Designing a minibinder against a DUF7008 protein

The target is a DUF7008 domain-containing protein from Actinomycetes, and the binder is a helical minibinder of 73 residues.

Target sequence: MIALQEELDWQVYRLYDLLADELTAPAEVVPELKLGERAFEIVLARRIAAGEAESEWFVRHRSTPITELPEHWPAEYRAVVEKRIAVIESNRSLALIERPECKRRWSTEG

Starting binder: QSIRDFIFPPLRILRFFKRNFSKGEYKKIQKKTVSILRRLFPDYSSEDFKSFFEEAKKETDDSEDVKELLKLL

The predicted pose of the binder on its target:
């Protein structure tokens, strides 16, 4: 389940003190996620759209890149994801850990 | 939460530290990983961890990292 794995990753980052703040979402607001909807995938899709990156990630995984958070996600979940994206863009350790090449083995579920 | 679902983020963090930081920093993260695992899965014996990690080695490039972690568990 993609959403469960996403929440576990962000819980683990806090457990290892790689984050100062808790960036997990309450279980009741976590939606089902499709391929392409994890925070690192949205960051990657935005960078590709901006001409700042190239990647075969979406082709290789047959996933749909999105650059905007789906409006049907609960508002609290969207707020958490916006914070995750901001951290990936500003925190060097998270930027490296949330790179596609670091996620390959964990994004093949399903 | 099963240990199967949980373990891959910690293994990814171990790989990151091994590749980007000193041996001393990597050793600290290995010990922290053991502490976290024992806290989150208090009902798992050392044998339970070893059995699970033998299966997980098949799915990771860094099987040596798993062997080292098992020595601490």
């Amino acid at each position: 389940m993609i959403a469960l794995q996403e929440e576990l990753d962000w819980q683990v980052y806090r457990l290892y003190d790689l984050l100062a703040d808790e960036l997990t979402a309450p279980a009741e607001v976590v939606p089902e996620l499709k391929l392409g909807e994890r925070a690192f995938e949205i960051v990657l899709a935005r960078r590709i759209a901006a001409g700042e990156a190239e990647s075969e990630w979406f082709v290789r995984h047959r996933s749909t890149p999105i650059t905007e958070l789906p409006e049907h996600w609960p508002a609290e979940y969207r707020a958490v994801v916006e914070k995750r994206i901001a951290v990936i863009e500003s925190n060097r350790s998270l930027a490296l850990i949330e790179r596609p090449e670091c996620k390959r083995r964990w994004s093949t579920e399903g | 939460q099963s240990i199967r679902d949980f373990i891959f983020p910690p293994l990814r963090i171990l790989r990151f530290f091994k590749r980007n930081f000193s041996k001393g920093e990597y050793k600290k993260i290995q010990k922290k990983t053991v502490s976290i695992l024992r806290r989150l899965f208090p009902d798992y014996s050392s044998e339970d961890f070893k059995s699970f990690f033998e299966e997980a080695k098949k799915e990771t490039d860094d099987s040596e990292d798993v062997k080292e972690l098992l020595k601490l568990l």

The site is mostly helical. Target V12, Y13, L15, Y16, L18, L96 and I97 offer nonpolar and aromatic surface, alongside charged D9, D17, K103 and R105. The starting binder meets it with helices 1 and 2.

Every structure and every effect on binding described here is computed, not measured. Each variant is made from, and compared with, the current lead, which is at first the starting binder.

1. What do the swaps Q1L, P9T and F17K do together? Result: they are predicted to weaken binding greatly. In the current lead, Q1 grazes target L8, P9 rests on target D9 and V12, and F17 covers target L18. The variant has no reliable pose, so its contacts are unknown, though a charged lysine is plausibly a poor partner for that leucine.

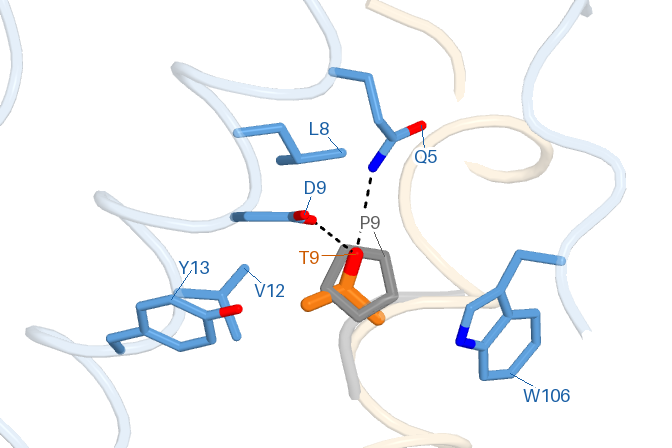
P9T near target D9 and V12, with the old side chain gray, the new one orange and target residues blue. Only one of the repeated predictions is pictured each time, with dashes for its possible hydrogen bonds; the discussion ignores those that don't recur across predictions.

2. How does a variant with F8R, R15F and E59R fare? Result: it is expected to be a weaker binder, and its placement is uncertain. R15F removes a positive charge near target R105, but F8R gives up a ring lying against target W106. Binder E59, in helix 3, has no steady contact to lose. Any relief of repulsion is apparently outweighed.

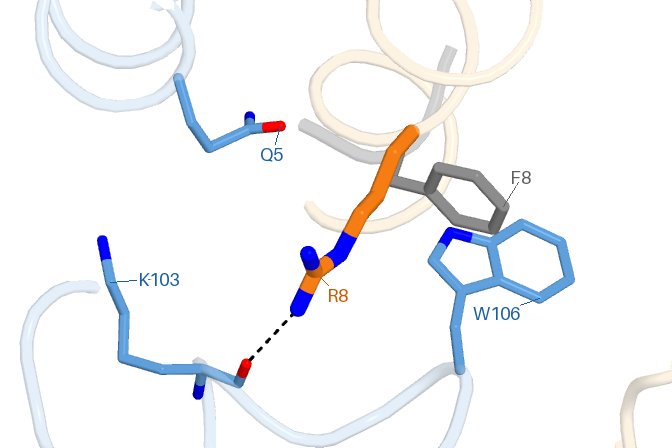
F8R with target Q5, K103 and W106.

3. What follows from F6M, F16Q and T33W? Result: the set is predicted to impair binding. Binder M6 keeps target V12, loses target L15 and makes a backbone hydrogen bond to target Y16. Binder Q16 trades packing against target S93, L96 and I97 for hydrogen bonds to E101 and the L96 backbone. Binder W33 still touches target Y16, but without threonine's hydrogen bond. The pose shifts, and binder R12 loses its bonds to target D9 and Y13. The new polar contacts seem not to repay these losses.

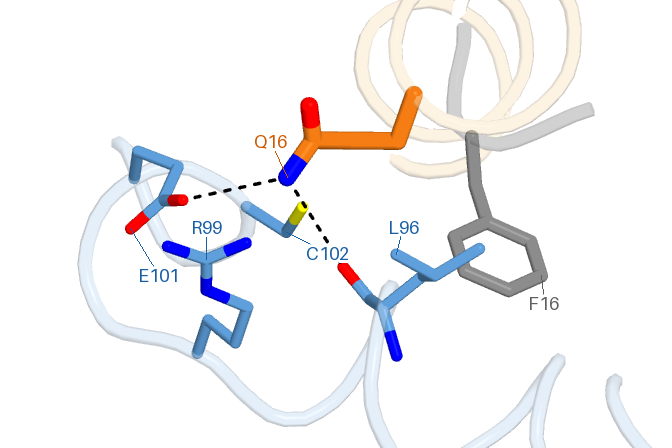
F16Q near target L96 and E101, with the old binder overlaid on the new pose.

4. What if the swaps are F8M, F16Y and T33F? Result: this is expected to be a much weaker binder. No dependable pose emerges, but phenylalanine cannot make the hydrogen bond from binder T33 to target Y16. F16Y also adds a hydroxyl beside nonpolar target L96 and I97, and F8M removes the ring that meets target W106. Any of these could contribute.

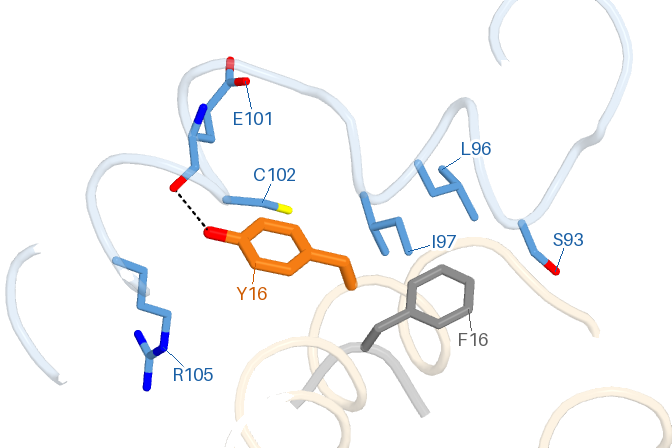
F16Y beside target S93, L96 and I97.

5. How do F8L, R12K and I36F affect the design? Result: they are predicted to impair binding severely. Binder R12 forms salt bridges with target D9 and E98 and hydrogen bonds with target Y13 and the I97 backbone. Binder I36 sits against target L15 and Y16, and binder F8 against target W106. Each swap keeps charge or nonpolar character while changing shape, so fit may be at fault, but there is no trustworthy pose to show where.

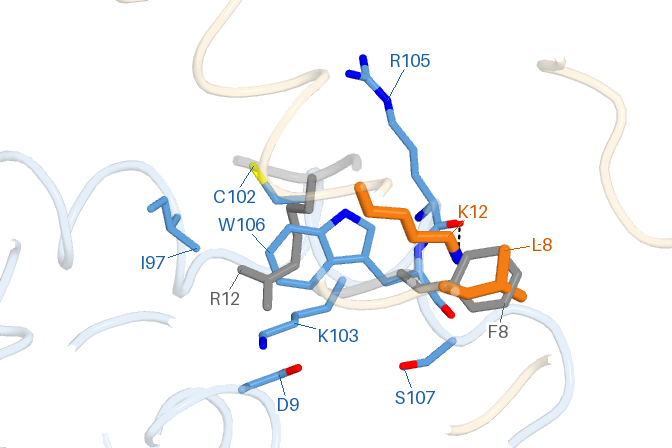
R12K and F8L among target D9, I97, K103 and W106.

6. What is the effect of P9M, L11Q and K32M? Result: the variant is expected to be a far weaker binder, with no settled position on the target. K32M removes the charge behind a salt bridge to target D17, and P9M puts a long side chain where compact proline meets target D9 and V12. Both seem likelier causes than the loss of binder L11, which only brushes target W106.

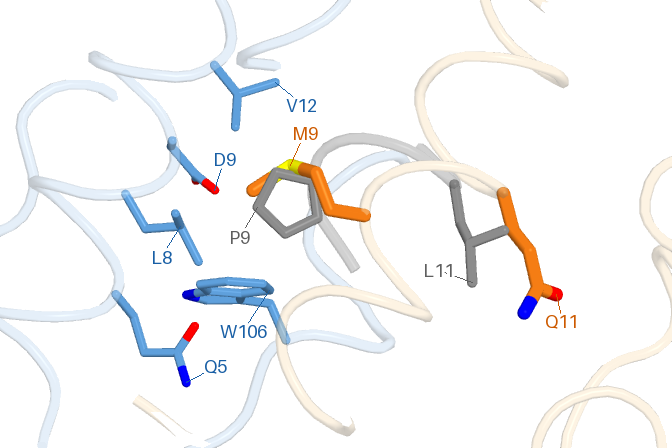
P9M and L11Q with target D9, V12 and W106.

7. What does L40E, in helix 2, do alone? Result: it is predicted to strengthen binding greatly. The leucine hardly reaches target L15, whereas the glutamate lies against it, presumably through its methylene groups. Binder F6 gains target L8 and binder I7 gains target W106, while binder R12 loses its hydrogen bond to the target I97 backbone. Closer seating may help, although these contacts do not fully explain so large a gain. This variant becomes the current lead.

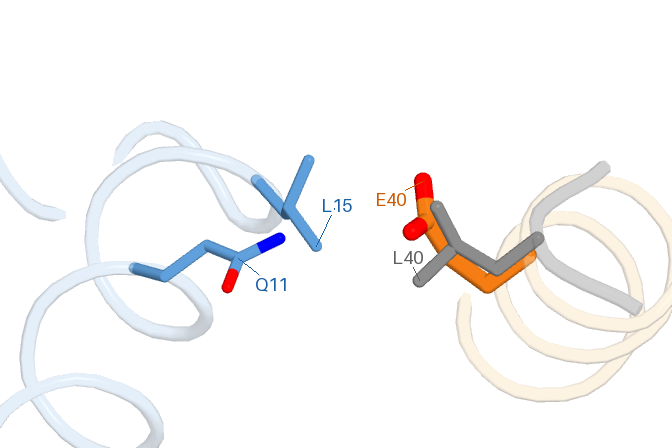
L40E beside target Q11 and L15.

8. How does the current lead respond to F6L, F16Y and K32E? Result: the swaps are predicted to weaken binding sharply, leaving no credible pose. Binder K32 pairs with target D17 and hydrogen bonds to the target Y16 backbone, so glutamate would probably replace attraction with repulsion. F6L also shrinks a side chain spanning target L8, V12 and L15, and F16Y again appears in a loss without being isolated.

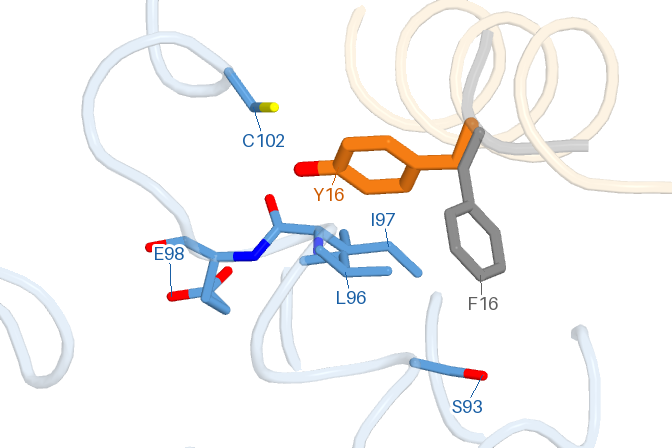
F16Y near target S93, L96 and I97, with the variant overlaid on the earlier design's pose.

9. What comes of F6Y, I13Y and T33E? Result: this variant is expected to be a much weaker binder, and it cannot be placed reliably. Binder I13 nestles among target Y13, Y16 and L18, where a tyrosine may be too large. T33E replaces the hydrogen-bond partner of target Y16 with a longer, charged group, and F6Y brings a hydroxyl to nonpolar surface.

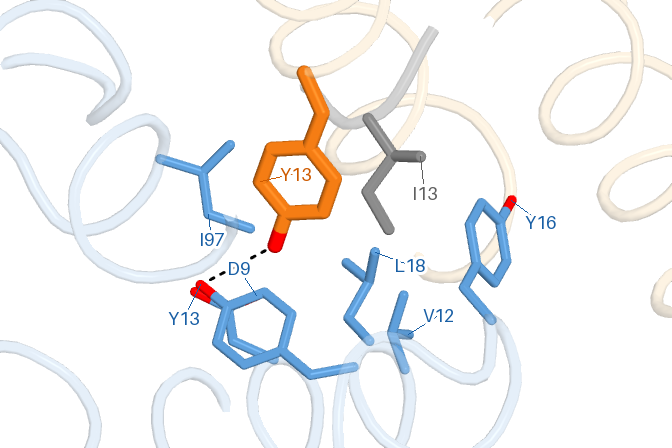
Binder I13Y among target Y13, Y16 and L18.

10. What happens with I13R, F16T and E59K? Result: together they are predicted to impair binding heavily. I13R brings bulk and charge to target Y13, Y16 and L18, while F16T removes the ring covering target L96 and I97. Binder E59 touches target W106 and S107 in the current lead, partly through its backbone. Lost nonpolar packing is a reasonable inference, though the new pose is unresolved.

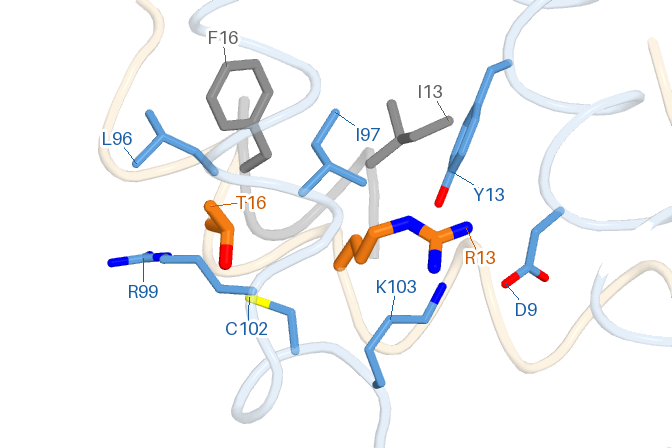
I13R and F16T near target Y13, L96 and I97, with the variant superimposed on the earlier design's pose.

11. What does P9T do by itself? Result: it is predicted to leave binding about the same, and is not kept. Threonine preserves the packing against target D9 and V12 and adds a hydrogen bond to D9. Other contacts come and go: binder R12 regains the target I97 backbone, while binder I13 loses target L18. This points to F17K or Q1L as the trouble in variant 1, although that variant lacks L40E.

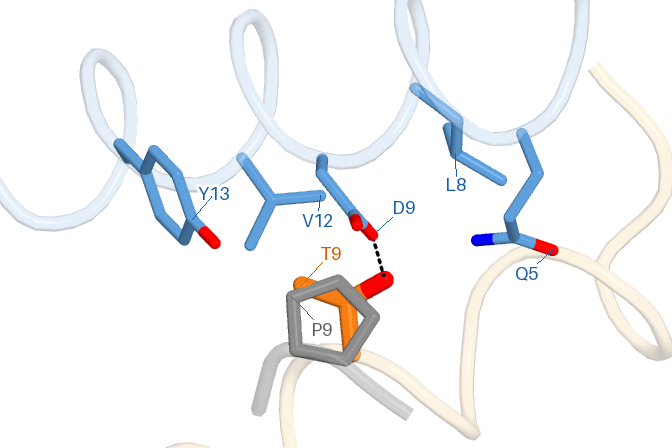
P9T with target L8, D9 and V12.

12. How do D5H, I7T and F17Q play out? Result: they are predicted to weaken binding greatly, and no clear pose is found. Binder D5 only skims target Q5 and L8, but binder I7 and F17 lie against target W106 and L18 respectively. As in variant 1, a polar replacement for F17 accompanies a large loss, which suggests that covering target L18 matters.

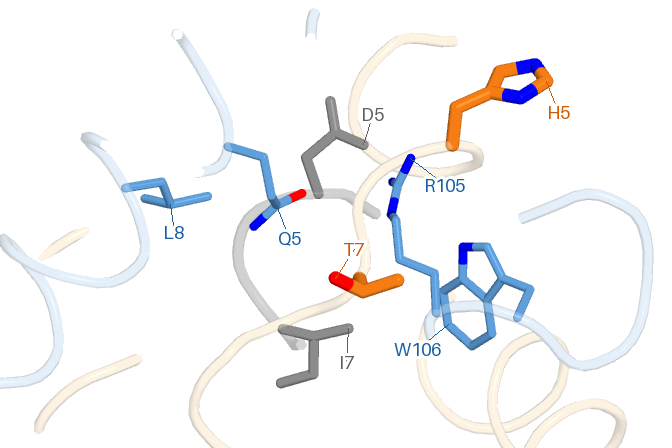
I7T and D5H near target Q5, L8 and W106, with the variant placed on the earlier design's pose.

13. What is the effect of S2I, D5M and I13V? Result: the variant is expected to be a far stronger binder. Binder I2 reaches target L8, where serine has no steady contact. Binder M5 lies against target M1, L4 and Q5, with a backbone hydrogen bond to Q5. The smaller binder V13 keeps target Y13, Y16 and L18. Binder F6 loses target L8, and binder I7 and F8 lose target W106, but the new packing at the start of helix 1 plausibly outweighs this. All three swaps join L40E in the current lead.

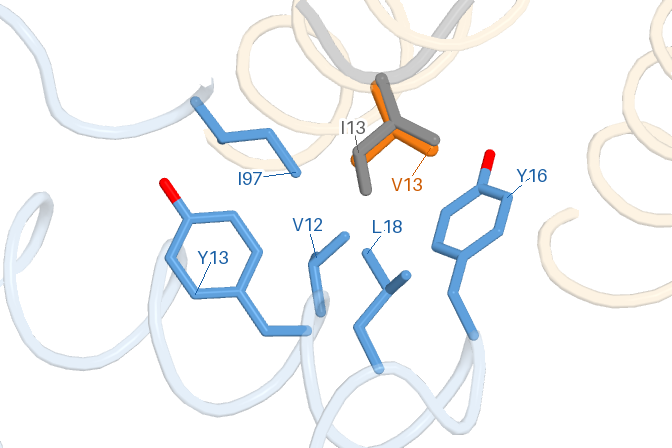
I13V among target Y13, Y16 and L18.

14. What do I2F, P9G and P10S bring? Result: they are predicted to impair binding greatly. Binder F2 meets target L4 instead of L8, binder G9 scarcely reaches target D9 and V12, and binder S10 keeps target Y16 but loses V12. Gains elsewhere, such as binder F8 returning to target W106, do not compensate. Thinner packing around target V12 is a likely cause, and glycine may also loosen the helix.

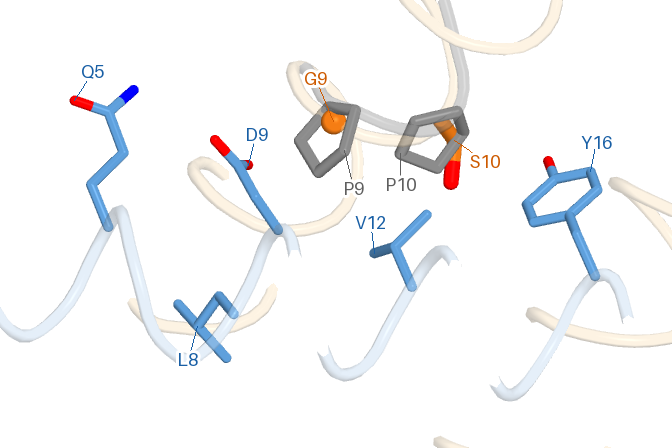
P9G and P10S with target D9, V12 and Y16.

15. How does a variant with F6M, P10I and I29M compare? Result: the set is predicted to improve binding. Binder M6 touches target L8 and V12 rather than V12 and L15, and binder M5 also gains target L8. Binder I10 keeps proline's partners, target V12 and Y16, while binder M29 largely withdraws from Y16. Fuller cover of target L8, or a steadier helix without P10, could be responsible. No swap is isolated, and F6M also appears in the setback of variant 3. All three enter the current lead.

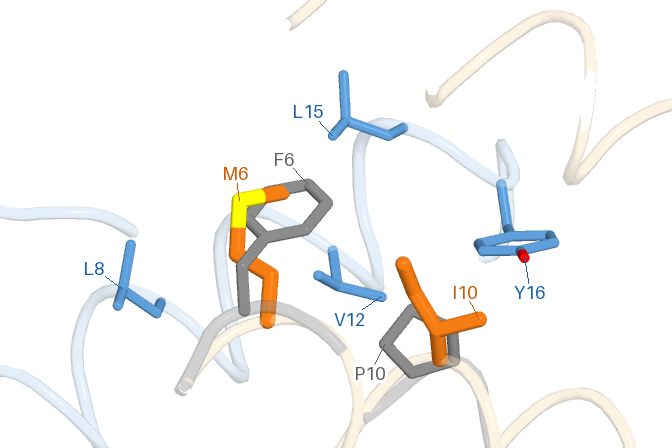
F6M and P10I against target L8, V12, L15 and Y16.

16. What does R39Y, in helix 2, do alone? Result: predicted binding is essentially unchanged, and the current lead stays. The arginine only grazes target L15 and the tyrosine finds no steady partner, so this position seems to contribute little.

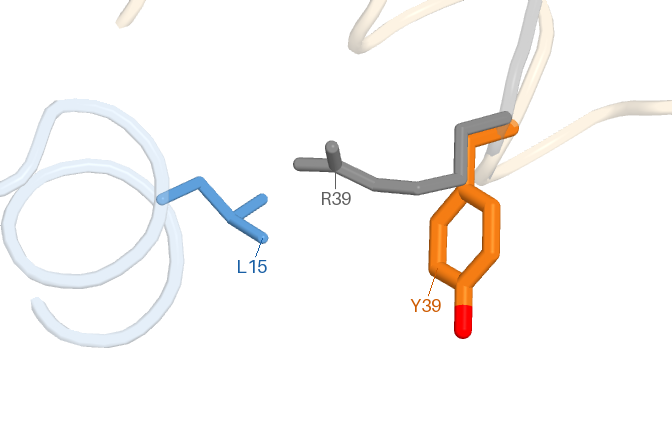
R39Y near target L15.

17. What follows from R12Q, F16H and E59K? Result: the variant is expected to bind about as well as the current lead, and is not adopted. Binder Q12 keeps only target I97, giving up the salt bridge to target D9 and hydrogen bonds to target Y13 and C102, but escaping the like charges of target R38 and K103. Binder H16 retains the ring's packing and adds a hydrogen bond to target S93. E59K forfeits a salt bridge to target R105 but removes a negative charge near target E109. Gains and losses may cancel.

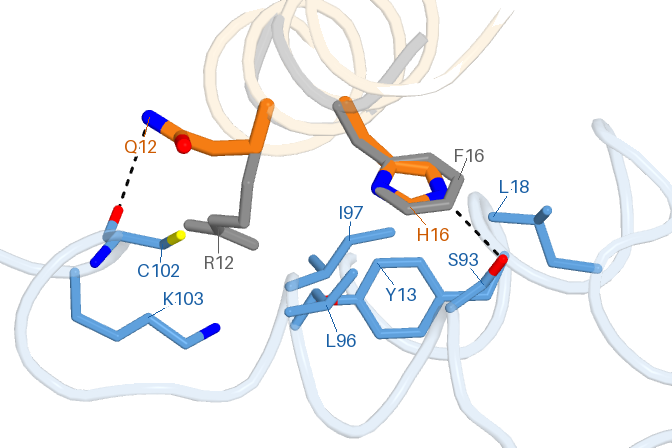
R12Q and F16H among target Y13, S93, I97 and K103.

The best design overall is variant 15, which carries S2I, D5M, F6M, P10I, I13V, I29M and L40E and is expected to be a far stronger binder than the start.

Final binder: QIIRMMIFPILRVLRFFKRNFSKGEYKKMQKKTVSILRREFPDYSSEDFKSFFEEAKKETDDSEDVKELLKLL

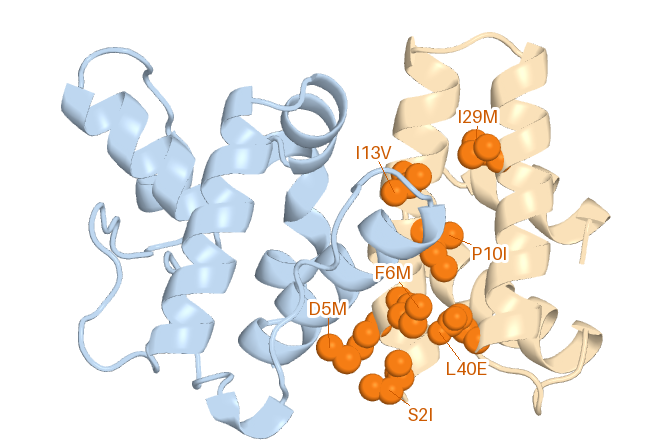
The final complex, with the target pale blue, the binder pale orange and side chains that differ from the start as orange spheres.

The predictions favor a long nonpolar face on binder helix 1. Isoleucine at 2 and methionines at 5 and 6 cover target L4, L8 and V12. Position 9 suits compact proline or threonine, 10 suits isoleucine, and 13 suits valine or isoleucine against target Y13, Y16 and L18. Phenylalanine at 16, or perhaps histidine, covers target L96 and I97, and phenylalanine at 17 covers target L18. Binder R12 makes a rich polar network, yet appears replaceable in at least one combination.

On helix 2, the predictions favor lysine at 32 for target D17, threonine at 33 for target Y16, and isoleucine at 36 and glutamate at 40 against target L15. Only that glutamate has its benefit shown by a single swap.

The predictions disfavor glycine or methionine at binder position 9, bulky residues at 13, tyrosine or ringless polar residues at 16, polar residues at 17, and replacing binder F8, K32 or T33. These cautions all come from combined swaps, so each remains an inference.